Tuning a nanobody against a Streptomyces ATP-binding protein

The surface this nanobody covers is mostly helical, with loops around its edges. It belongs to an ATP-binding protein from Streptomyces, and it mixes leucines and a tryptophan with histidines, glutamates and arginines.

The target sequence: MTAQTIATRDEGELLLQSRFHAAVLARVRIEVDLHASMTTLTEQRRAHFVLAAHEVMCNAVRHGGGEGTLRLYRSADGVCCQVTDEGPGLSEDMIPRTLPSPDVSNGRGLWLVRELTDRLEIARHAAGTSITFAMGLDAA

The starting nanobody: QVQLQESGGGLVQAGGSLRLSCAVSGIIVSDANMYWYRQAPGKQRELVAIIWWGDLTFYADSAKGRFTISRDNTKNTVYLQMDNLKPEDTAVYYCNAELDGIDYWGQGTQVTVSS

Predicted structure:
């Protein structure tokens, strides 16, 4: 049995766990938006967080065997989303370090997540990839 | 089945304006993420602008303040208004739609800005 998870317990309270595939992406992002709306994120940063969740889920659908699991966490300091898939994997050296030439096959989604959120981390497992992104909460 | 057709390109003097259109059939543009890209000869394709569901927009630095992306849901059409055009804006402009992880592309329209 392969170890799939490197979810951190420091990300806070689990608010949402949802299995997804292409047909349910809109429903899952509505659920993410609902939970994000209960935080102090500004409307713009909330929208960016939801868009980041969408892009990471699309990445899992395209590269992760067509499905994945989204977990949403909340702490006093922020909100965090982790997407896990069982695809061929994505190494840390595949994260764009500079502004790449955008391309729909590679790089665009993750480049946008890095542009739109406060933190982006990729962890590789024996049987898949976990992508974690986060936003710090805005002052009330 | 899904088709994207760009139009509105052409030759324009520097400082001028053009409005590009992307007529879409087979999907509803308000449900999709809609993009404009461009590609100059010998260069990689680059992002210009995005309009997401709910009319949230994003602009590449090269486009900010000069270009405006919009849509008309009754015509199922996305637009790119390009003002204060510069010779470096010369490129083939492509419309792209993403719906549920699937990308659809138009054939492109040429924009040429002369000095």
């Amino acid at each position: 049995m392969t170890a799939q998870t490197i979810a951190t317990r420091d990300e806070g309270e689990l608010l949402l766990q949802s299995r997804f595939h292409a047909a349910v992406l809109a429903r899952v992002r509505i659920e993410v938006d609902l939970h994000a709306s209960m935080t102090t994120l500004t409307e713009q940063r909330r929208a960016h967080f939801v868009l980041a969740a969408h892009e990471v889920m699309c990445n899992a659908v395209r590269h992760g065997g067509g499905e994945g699991t989204l977990r949403l966490y909340r702490s006093a300091d922020g909100v965090c989303c982790q997407v896990t898939d069982e695809g061929p994997g994505l190494s840390e050296d595949m994260i764009p370090r500079t502004l790449p030439s955008p391309d729909v096959s590679n790089g665009r989604g993750l480049w946008l997540v890095r542009e739109l959120t406060d933190r982006l981390e990729i962890a590789r497992h024996a049987a898949g990839t976990s992508i974690t992104f986060a936003m710090g909460l805005d002052a009330a | 089945q899904v088709q994207l057709q760009e139009s509105g390109g052409g030759l324009v003097q520097a400082g001028g304006s053009l409005r590009l259109s992307c007529a879409v059939s087979g999907i509803i543009v308000s449900d999709a993420n809609m993009y404009w890209y461009r590609q100059a000869p010998g260069k990689q394709r680059e992002l210009v602008a995005i309009i997401w569901w709910g009319d949230l927009t994003f602009y590449a630095d090269s486009a900010k303040g000069r270009f405006t992306i919009s849509r008309d849901n009754t015509k199922n059409t996305v637009y790119l208004q390009m003002d204060n055009l510069k010779p470096e804006d010369t490129a083939v402009y492509y419309c792209n739609a993403e719906l549920d992880g699937i990308d659809y592309w138009g054939q492109g329209t040429q924009v040429t800005v002369s000095s």

Residues are numbered sequentially along each chain, with no antibody numbering scheme. The binder meets the target through its variable loops, CDR1, CDR2 and CDR3, and some framework residues. Each variant is compared with the parent sequence, meaning the best design so far, and all substitutions are in the binder. Every structure and binding effect here comes from computation, not experiment.

1. What happens with Y to E at position 35, L to I at position 56 and D to R at position 100? Prediction: binding is about the same, and the parent sequence stays. Binder Y35 hydrogen-bonds to target E55 and rests against R108. Glutamate forms a salt bridge with that arginine but sits near the negative E55, so attraction and repulsion may cancel. Binder I56 keeps the contact with target A47, while R100 only grazes the surface.

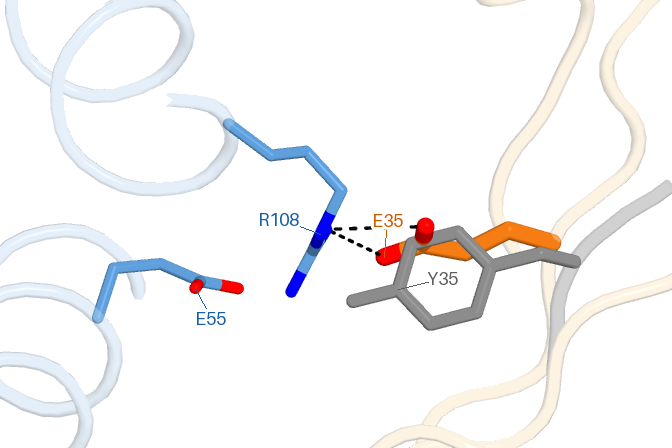
Y to E at position 35 beside target E55 and R108, with the old side chain gray, the new one orange and target residues blue. Dashes in these pictures mark polar contacts in a single prediction; the text counts only contacts that most of the models share.

2. How does the binder fare with W to D at position 53, E to Y at position 98 and D to Y at position 100? Prediction: it binds far worse. In the parent sequence, W53 lies against target R29, L51 and H54, and binder E98 hydrogen-bonds to that histidine. The variant cannot be placed reliably on the target, so there are no new contacts to explain the drop.

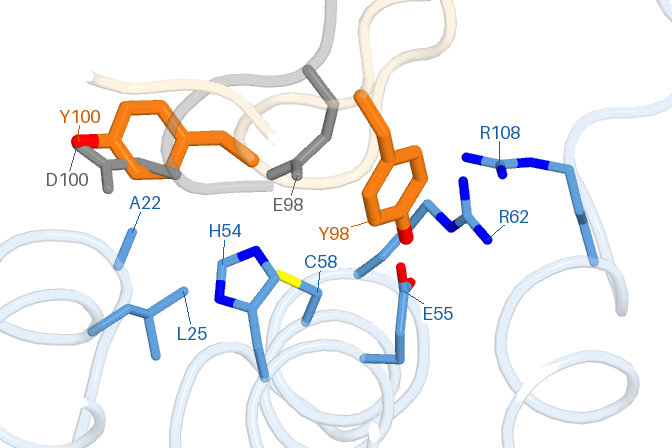
E to Y at position 98 and D to Y at position 100, with target A22, L25, H54, E55, C58, R62 and R108.

3. What about N to S at position 96 with G to R at position 101? Prediction: the pair impairs binding. The shorter serine loses the hydrogen bond to target R108. Binder R101 gains packing against target C58 and V61, plus a backbone hydrogen bond to R62. The loss may outweigh the gain, or the added positive charge may sit poorly near R62.

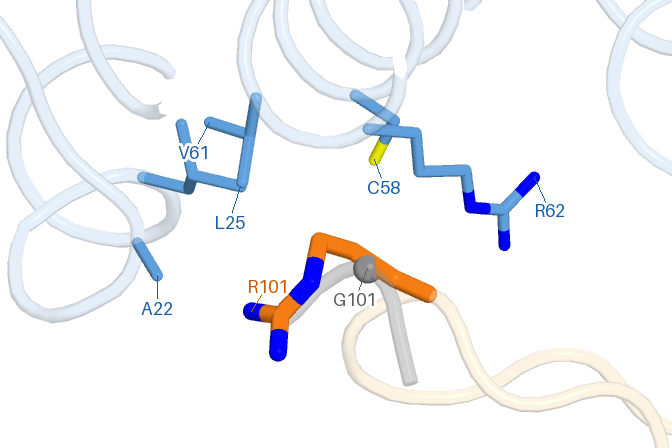
G to R at position 101, with target A22, L25, C58, V61 and R62.

4. What follows from F to Y at position 58 and E to F at position 98? Prediction: this variant comes out behind. Binder residue 58 leaves target W111, instead touching L116 and hydrogen-bonding to E115. Phenylalanine at 98 cannot reproduce glutamate's hydrogen bond to target H54 and only brushes S105 and R108. Either loss could be responsible.

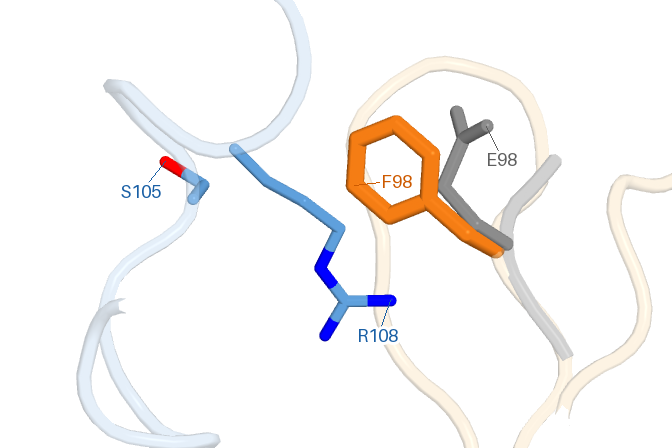
E to F at position 98 near target S105 and R108, with the old binder laid onto the new pose.

5. What is the effect of W to F at position 53, G to A at position 101 and D to E at position 103? Prediction: binding improves, and this becomes the parent sequence. The smaller ring at 53 retains target R29, L51 and H54 and adds V50. Where glycine hardly made contact, binder A101 nestles against target C58 and V61, with a backbone hydrogen bond to R62. Binder E103 keeps the salt bridges to target R62 and R108 and adds packing against R62. Closer packing plausibly helps, though no single substitution can take the credit.

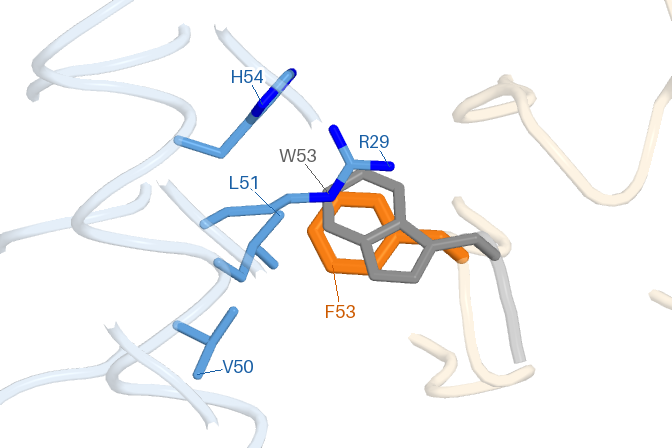
W to F at position 53, with target R29, V50, L51 and H54.

6. Where do G to N at position 54 and L to V at position 56 leave the design? Prediction: roughly level with the parent sequence, which is kept. Asparagine skims target A47 and L51, where glycine had no lasting contact. Binder residue 56 exchanges target A47 and H48 for L51, apparently an even trade.

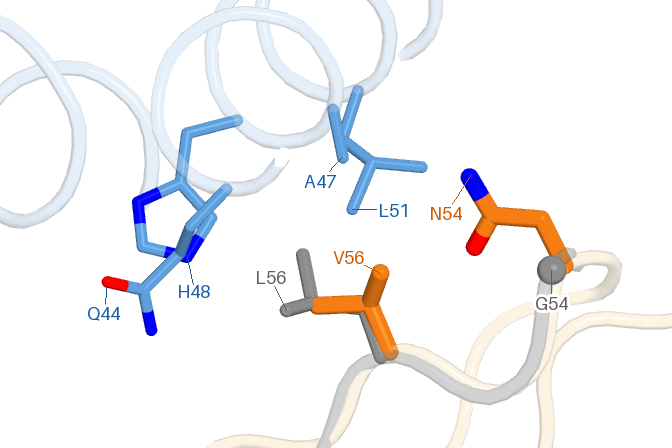
L to V at position 56 and G to N at position 54, with target Q44, A47, H48 and L51.

7. How do W to F at position 52 and I to Y at position 102 play out? Prediction: the variant binds worse. Binder F52 still meets target L51 and L112 but no longer reaches L116, and binder Y102 loses isoleucine's faint contact with target R62. Binder E98 also ends up near the like charge of target E55. The larger tryptophan may cover the leucine patch more fully.

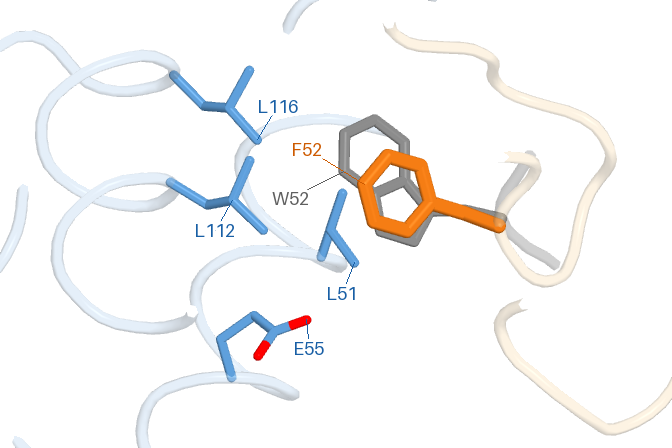
W to F at position 52, with target L51, E55, L112 and L116.

8. What comes of N to V at position 33 and F to I at position 58? Prediction: together they impair binding. Residue 33 makes only light contact before and after. Binder residue 58 gives up target W111 for L116, while binder W52 loses target L116 and binder F53 loses target H54. Removing the aromatic ring may unsettle packing across CDR2.

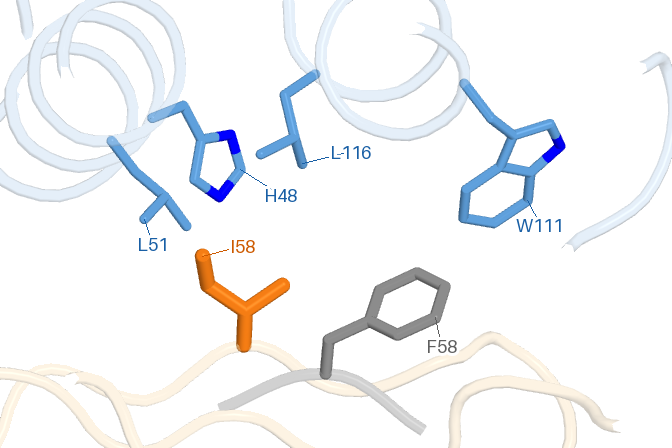
F to I at position 58, with target H48, L51, W111 and L116.

9. What if F to Y at position 58 comes with E to Q at position 98? Prediction: the variant falls behind the parent sequence. Tyrosine again sits against target L116 instead of W111. Glutamine is close to glutamate in size but uncharged, and the hydrogen bond to target H54 gives way to glancing contacts. As in variant 4, the effects cannot be separated.

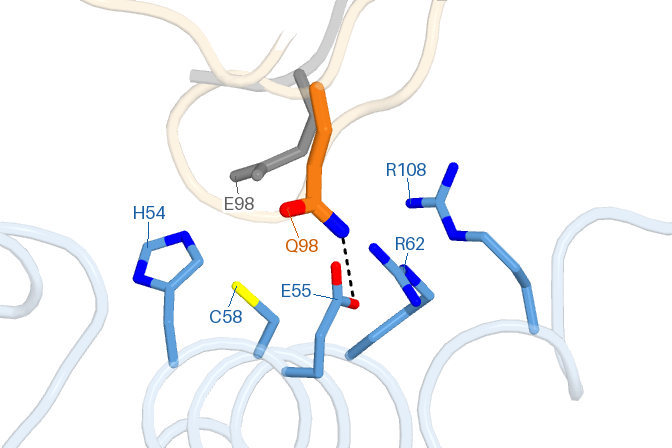
E to Q at position 98, with target H54, E55, C58, R62 and R108.

10. How does the design respond to A to L at position 101 and E to Y at position 103? Prediction: it binds worse. Leucine keeps alanine's contacts and adds packing against target L25 and R62. Tyrosine hydrogen-bonds to target R62 but forfeits the salt bridges to R62 and R108. The pose shifts, and binder Y35 also loses target R108. Extra packing apparently fails to repay the lost polar interactions.

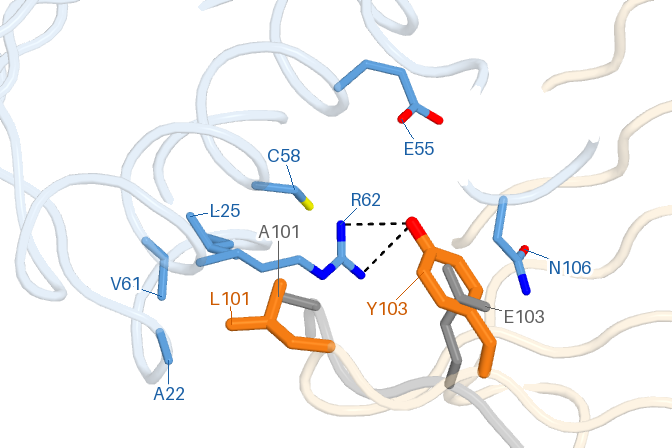
A to L at position 101 and E to Y at position 103, with target residues including L25, C58, V61 and R62.

11. What do Y to Q at position 35 and I to D at position 102 do? Prediction: they greatly impair binding. Glutamine holds on to target R108 but loses tyrosine's hydrogen bond to E55. Aspartate, like isoleucine, scarcely meets target R62. Nearby charges change partners: binder E103 loses its salt bridge to target R62, while binder E98 pairs with target R62 and R108 but approaches the negative E55. Binder N96 loses its hydrogen bond too, so a disturbed polar network is a plausible cause.

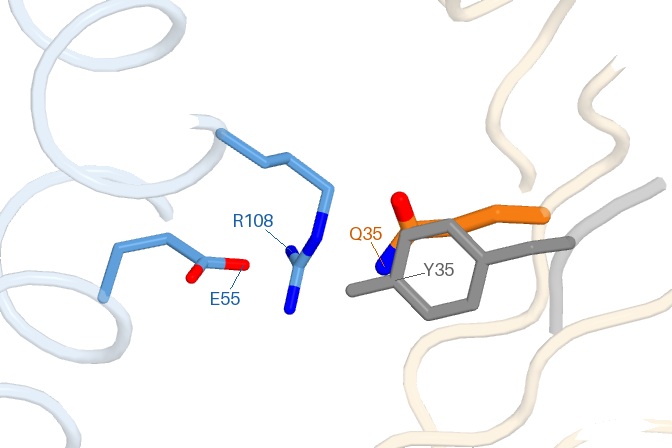
Y to Q at position 35, with target E55 and R108.

12. What about D to M at position 100 and I to Q at position 102? Prediction: binding is essentially unchanged, so the parent sequence stands. Methionine settles against target A22, which aspartate only brushed, and glutamine loses a faint contact with target R62. These positions seem peripheral to the interface.

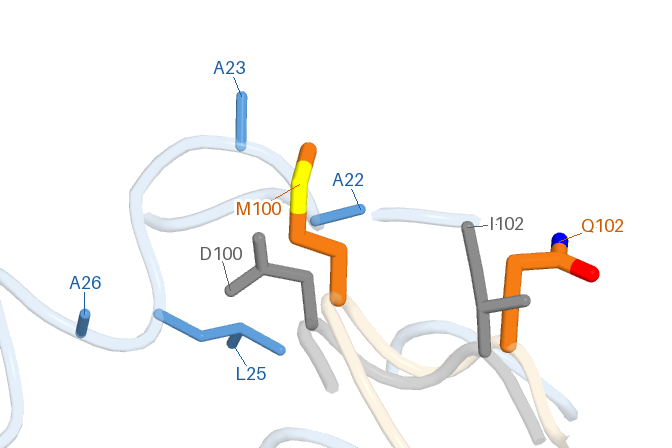
D to M at position 100 and I to Q at position 102, with target A22, A23, L25 and A26.

13. What happens with N to S at position 33 and E to A at position 98? Prediction: this pair comes out behind. Serine drops asparagine's light contacts, and alanine cannot make glutamate's hydrogen bond to target H54. Binder A101 also slips off target C58. Every variant replacing E98 has fared worse, which suggests that it matters, although it never changes alone.

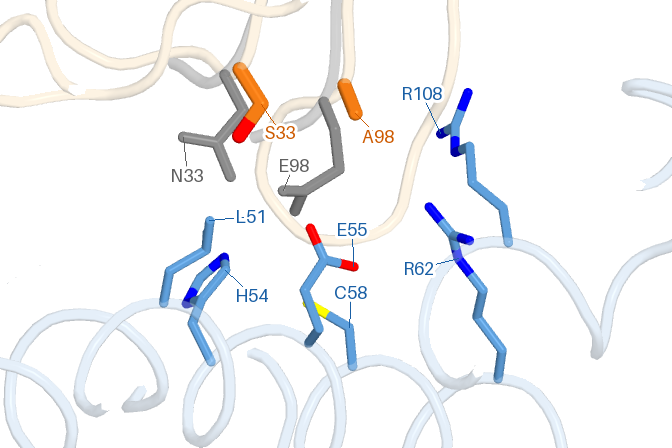
E to A at position 98 and N to S at position 33, with target L51, H54, E55, C58, R62 and R108.

14. How does the binder fare with Y to R at position 35 and F to E at position 53? Prediction: it binds better and becomes the parent sequence. Binder R35 replaces tyrosine's contacts with target E55 and R108 by a salt bridge to E55. Binder E53 trades aromatic packing for a salt bridge to target R29. The pose shifts: binder N33 now hydrogen-bonds to target E55 and binder L47 meets target W111, while binder N96 releases target R108. Matching opposite charges probably outweighs the losses, but each substitution's share is unknown.

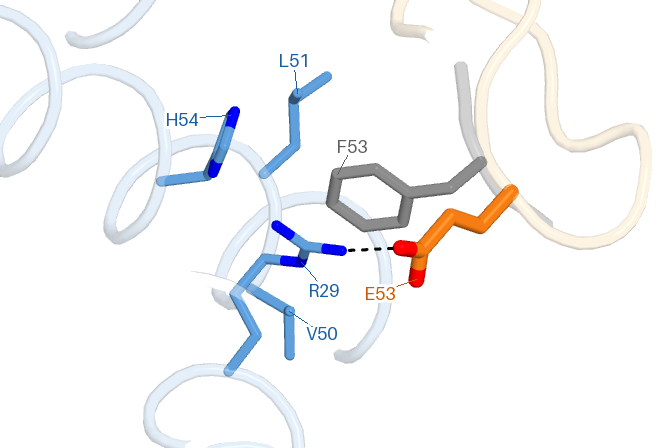
F to E at position 53, with target R29, V50, L51 and H54.

15. What follows from R to Y at position 35, E to W at position 53 and E to D at position 103? Prediction: restoring these starting residues impairs binding. Binder Y35, N96 and D103 all engage target R108 again. However, the salt bridge to target E55 becomes a hydrogen bond, and the one to R29 gives way to packing. This supports the idea that those charge pairs are worth more than the contacts with R108.

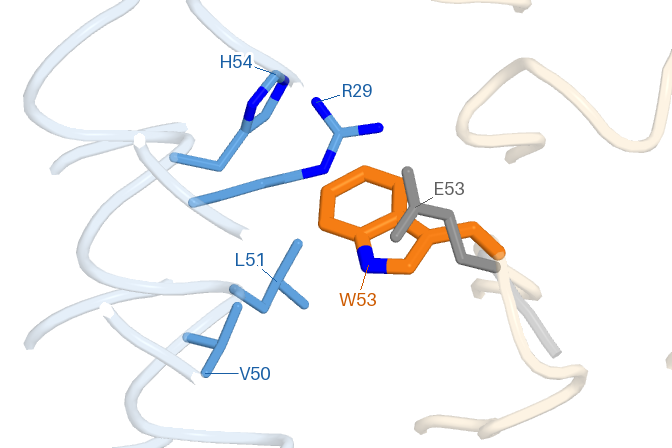
E to W at position 53, with target R29, V50, L51 and H54.

16. What is the effect of R to L at position 35 and I to V at position 50? Prediction: the variant comes out far behind. Leucine loses the salt bridge to target E55 and finds no stable partner. The shorter valine leaves target L112 and only grazes L51. Depriving E55 of its positive partner is a likely cost, and the lost hydrophobic contact may add to it.

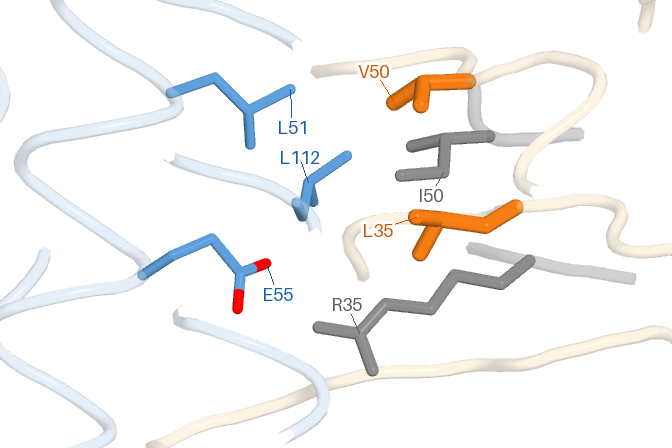
I to V at position 50 and R to L at position 35, with target L51, E55 and L112.

17. Where do L to V at position 56 and E to D at position 103 leave the design? Prediction: it comes out ahead and becomes the parent sequence. The shorter side chains keep their respective partners, target A47 and R62. Elsewhere, binder T57 gains a backbone hydrogen bond to target H48 and binder F58 regains target W111, although binder R35 nears the positive target R62. The binder may seat more snugly. Each substitution appeared earlier in a variant that brought no gain, so context seems to matter.

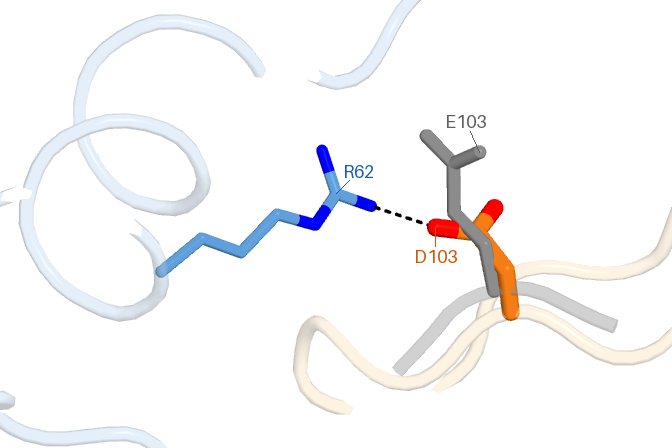
E to D at position 103, with target R62.

18. What comes of A to S at position 32 and G to N at position 54? Prediction: binding stays about the same, and the parent sequence is retained. Neither position has a lasting contact with the target before or after, which fits the lack of effect.

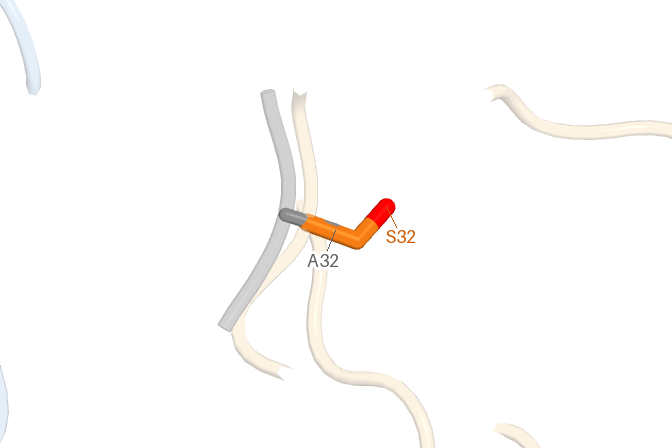
A to S at position 32, with no target residue close enough to be drawn.

The best design overall is variant 17, which is predicted to bind far better than the starting nanobody and has a confidently modelled interface. It carries Y to R at position 35, W to E at position 53, L to V at position 56 and G to A at position 101. Position 103 has returned to its original aspartate.

The final sequence: QVQLQESGGGLVQAGGSLRLSCAVSGIIVSDANMRWYRQAPGKQRELVAIIWEGDVTFYADSAKGRFTISRDNTKNTVYLQMDNLKPEDTAVYYCNAELDAIDYWGQGTQVTVSS

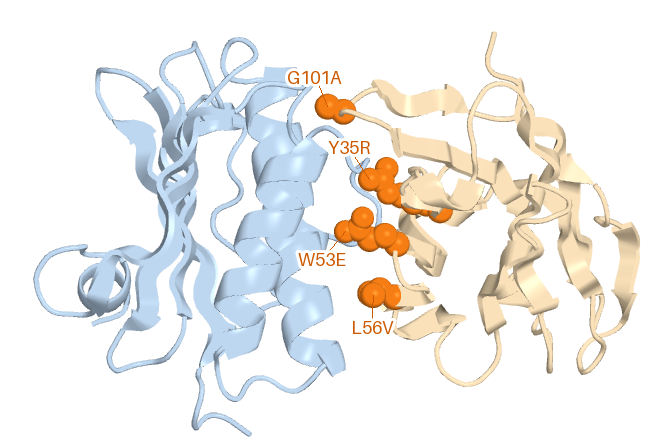
The whole final complex, with the target pale blue, the binder pale orange and side chains that differ from the start as orange spheres.

So what does this target want from a binder? The predictions favor complementary charges: arginine at 35 facing target E55, together with glutamate at 53 facing target R29, and an acidic residue at 103 facing target R62. They also favor keeping glutamate at 98 as a hydrogen-bond partner for target H54.

Around these polar contacts, the predictions favor well-fitted hydrophobic side chains. Tryptophan at 52 covers target R29, V50, L51 and H54 in the final pose. Binder L47, I50 and F58 cover the patch around target W111 and L112. Smaller residues suffice elsewhere, with valine at 56 against target A47 and alanine at 101 against target C58 and V61.

The changes to avoid are leucine or glutamine at 35, smaller side chains at 50 or 52, replacement of F58 or E98, and loss of the charge at 103. Each was tested alongside other substitutions, so these warnings are inferences. The substitutions tried at 32, 54, 100 and 102 offer no sign of a predicted gain.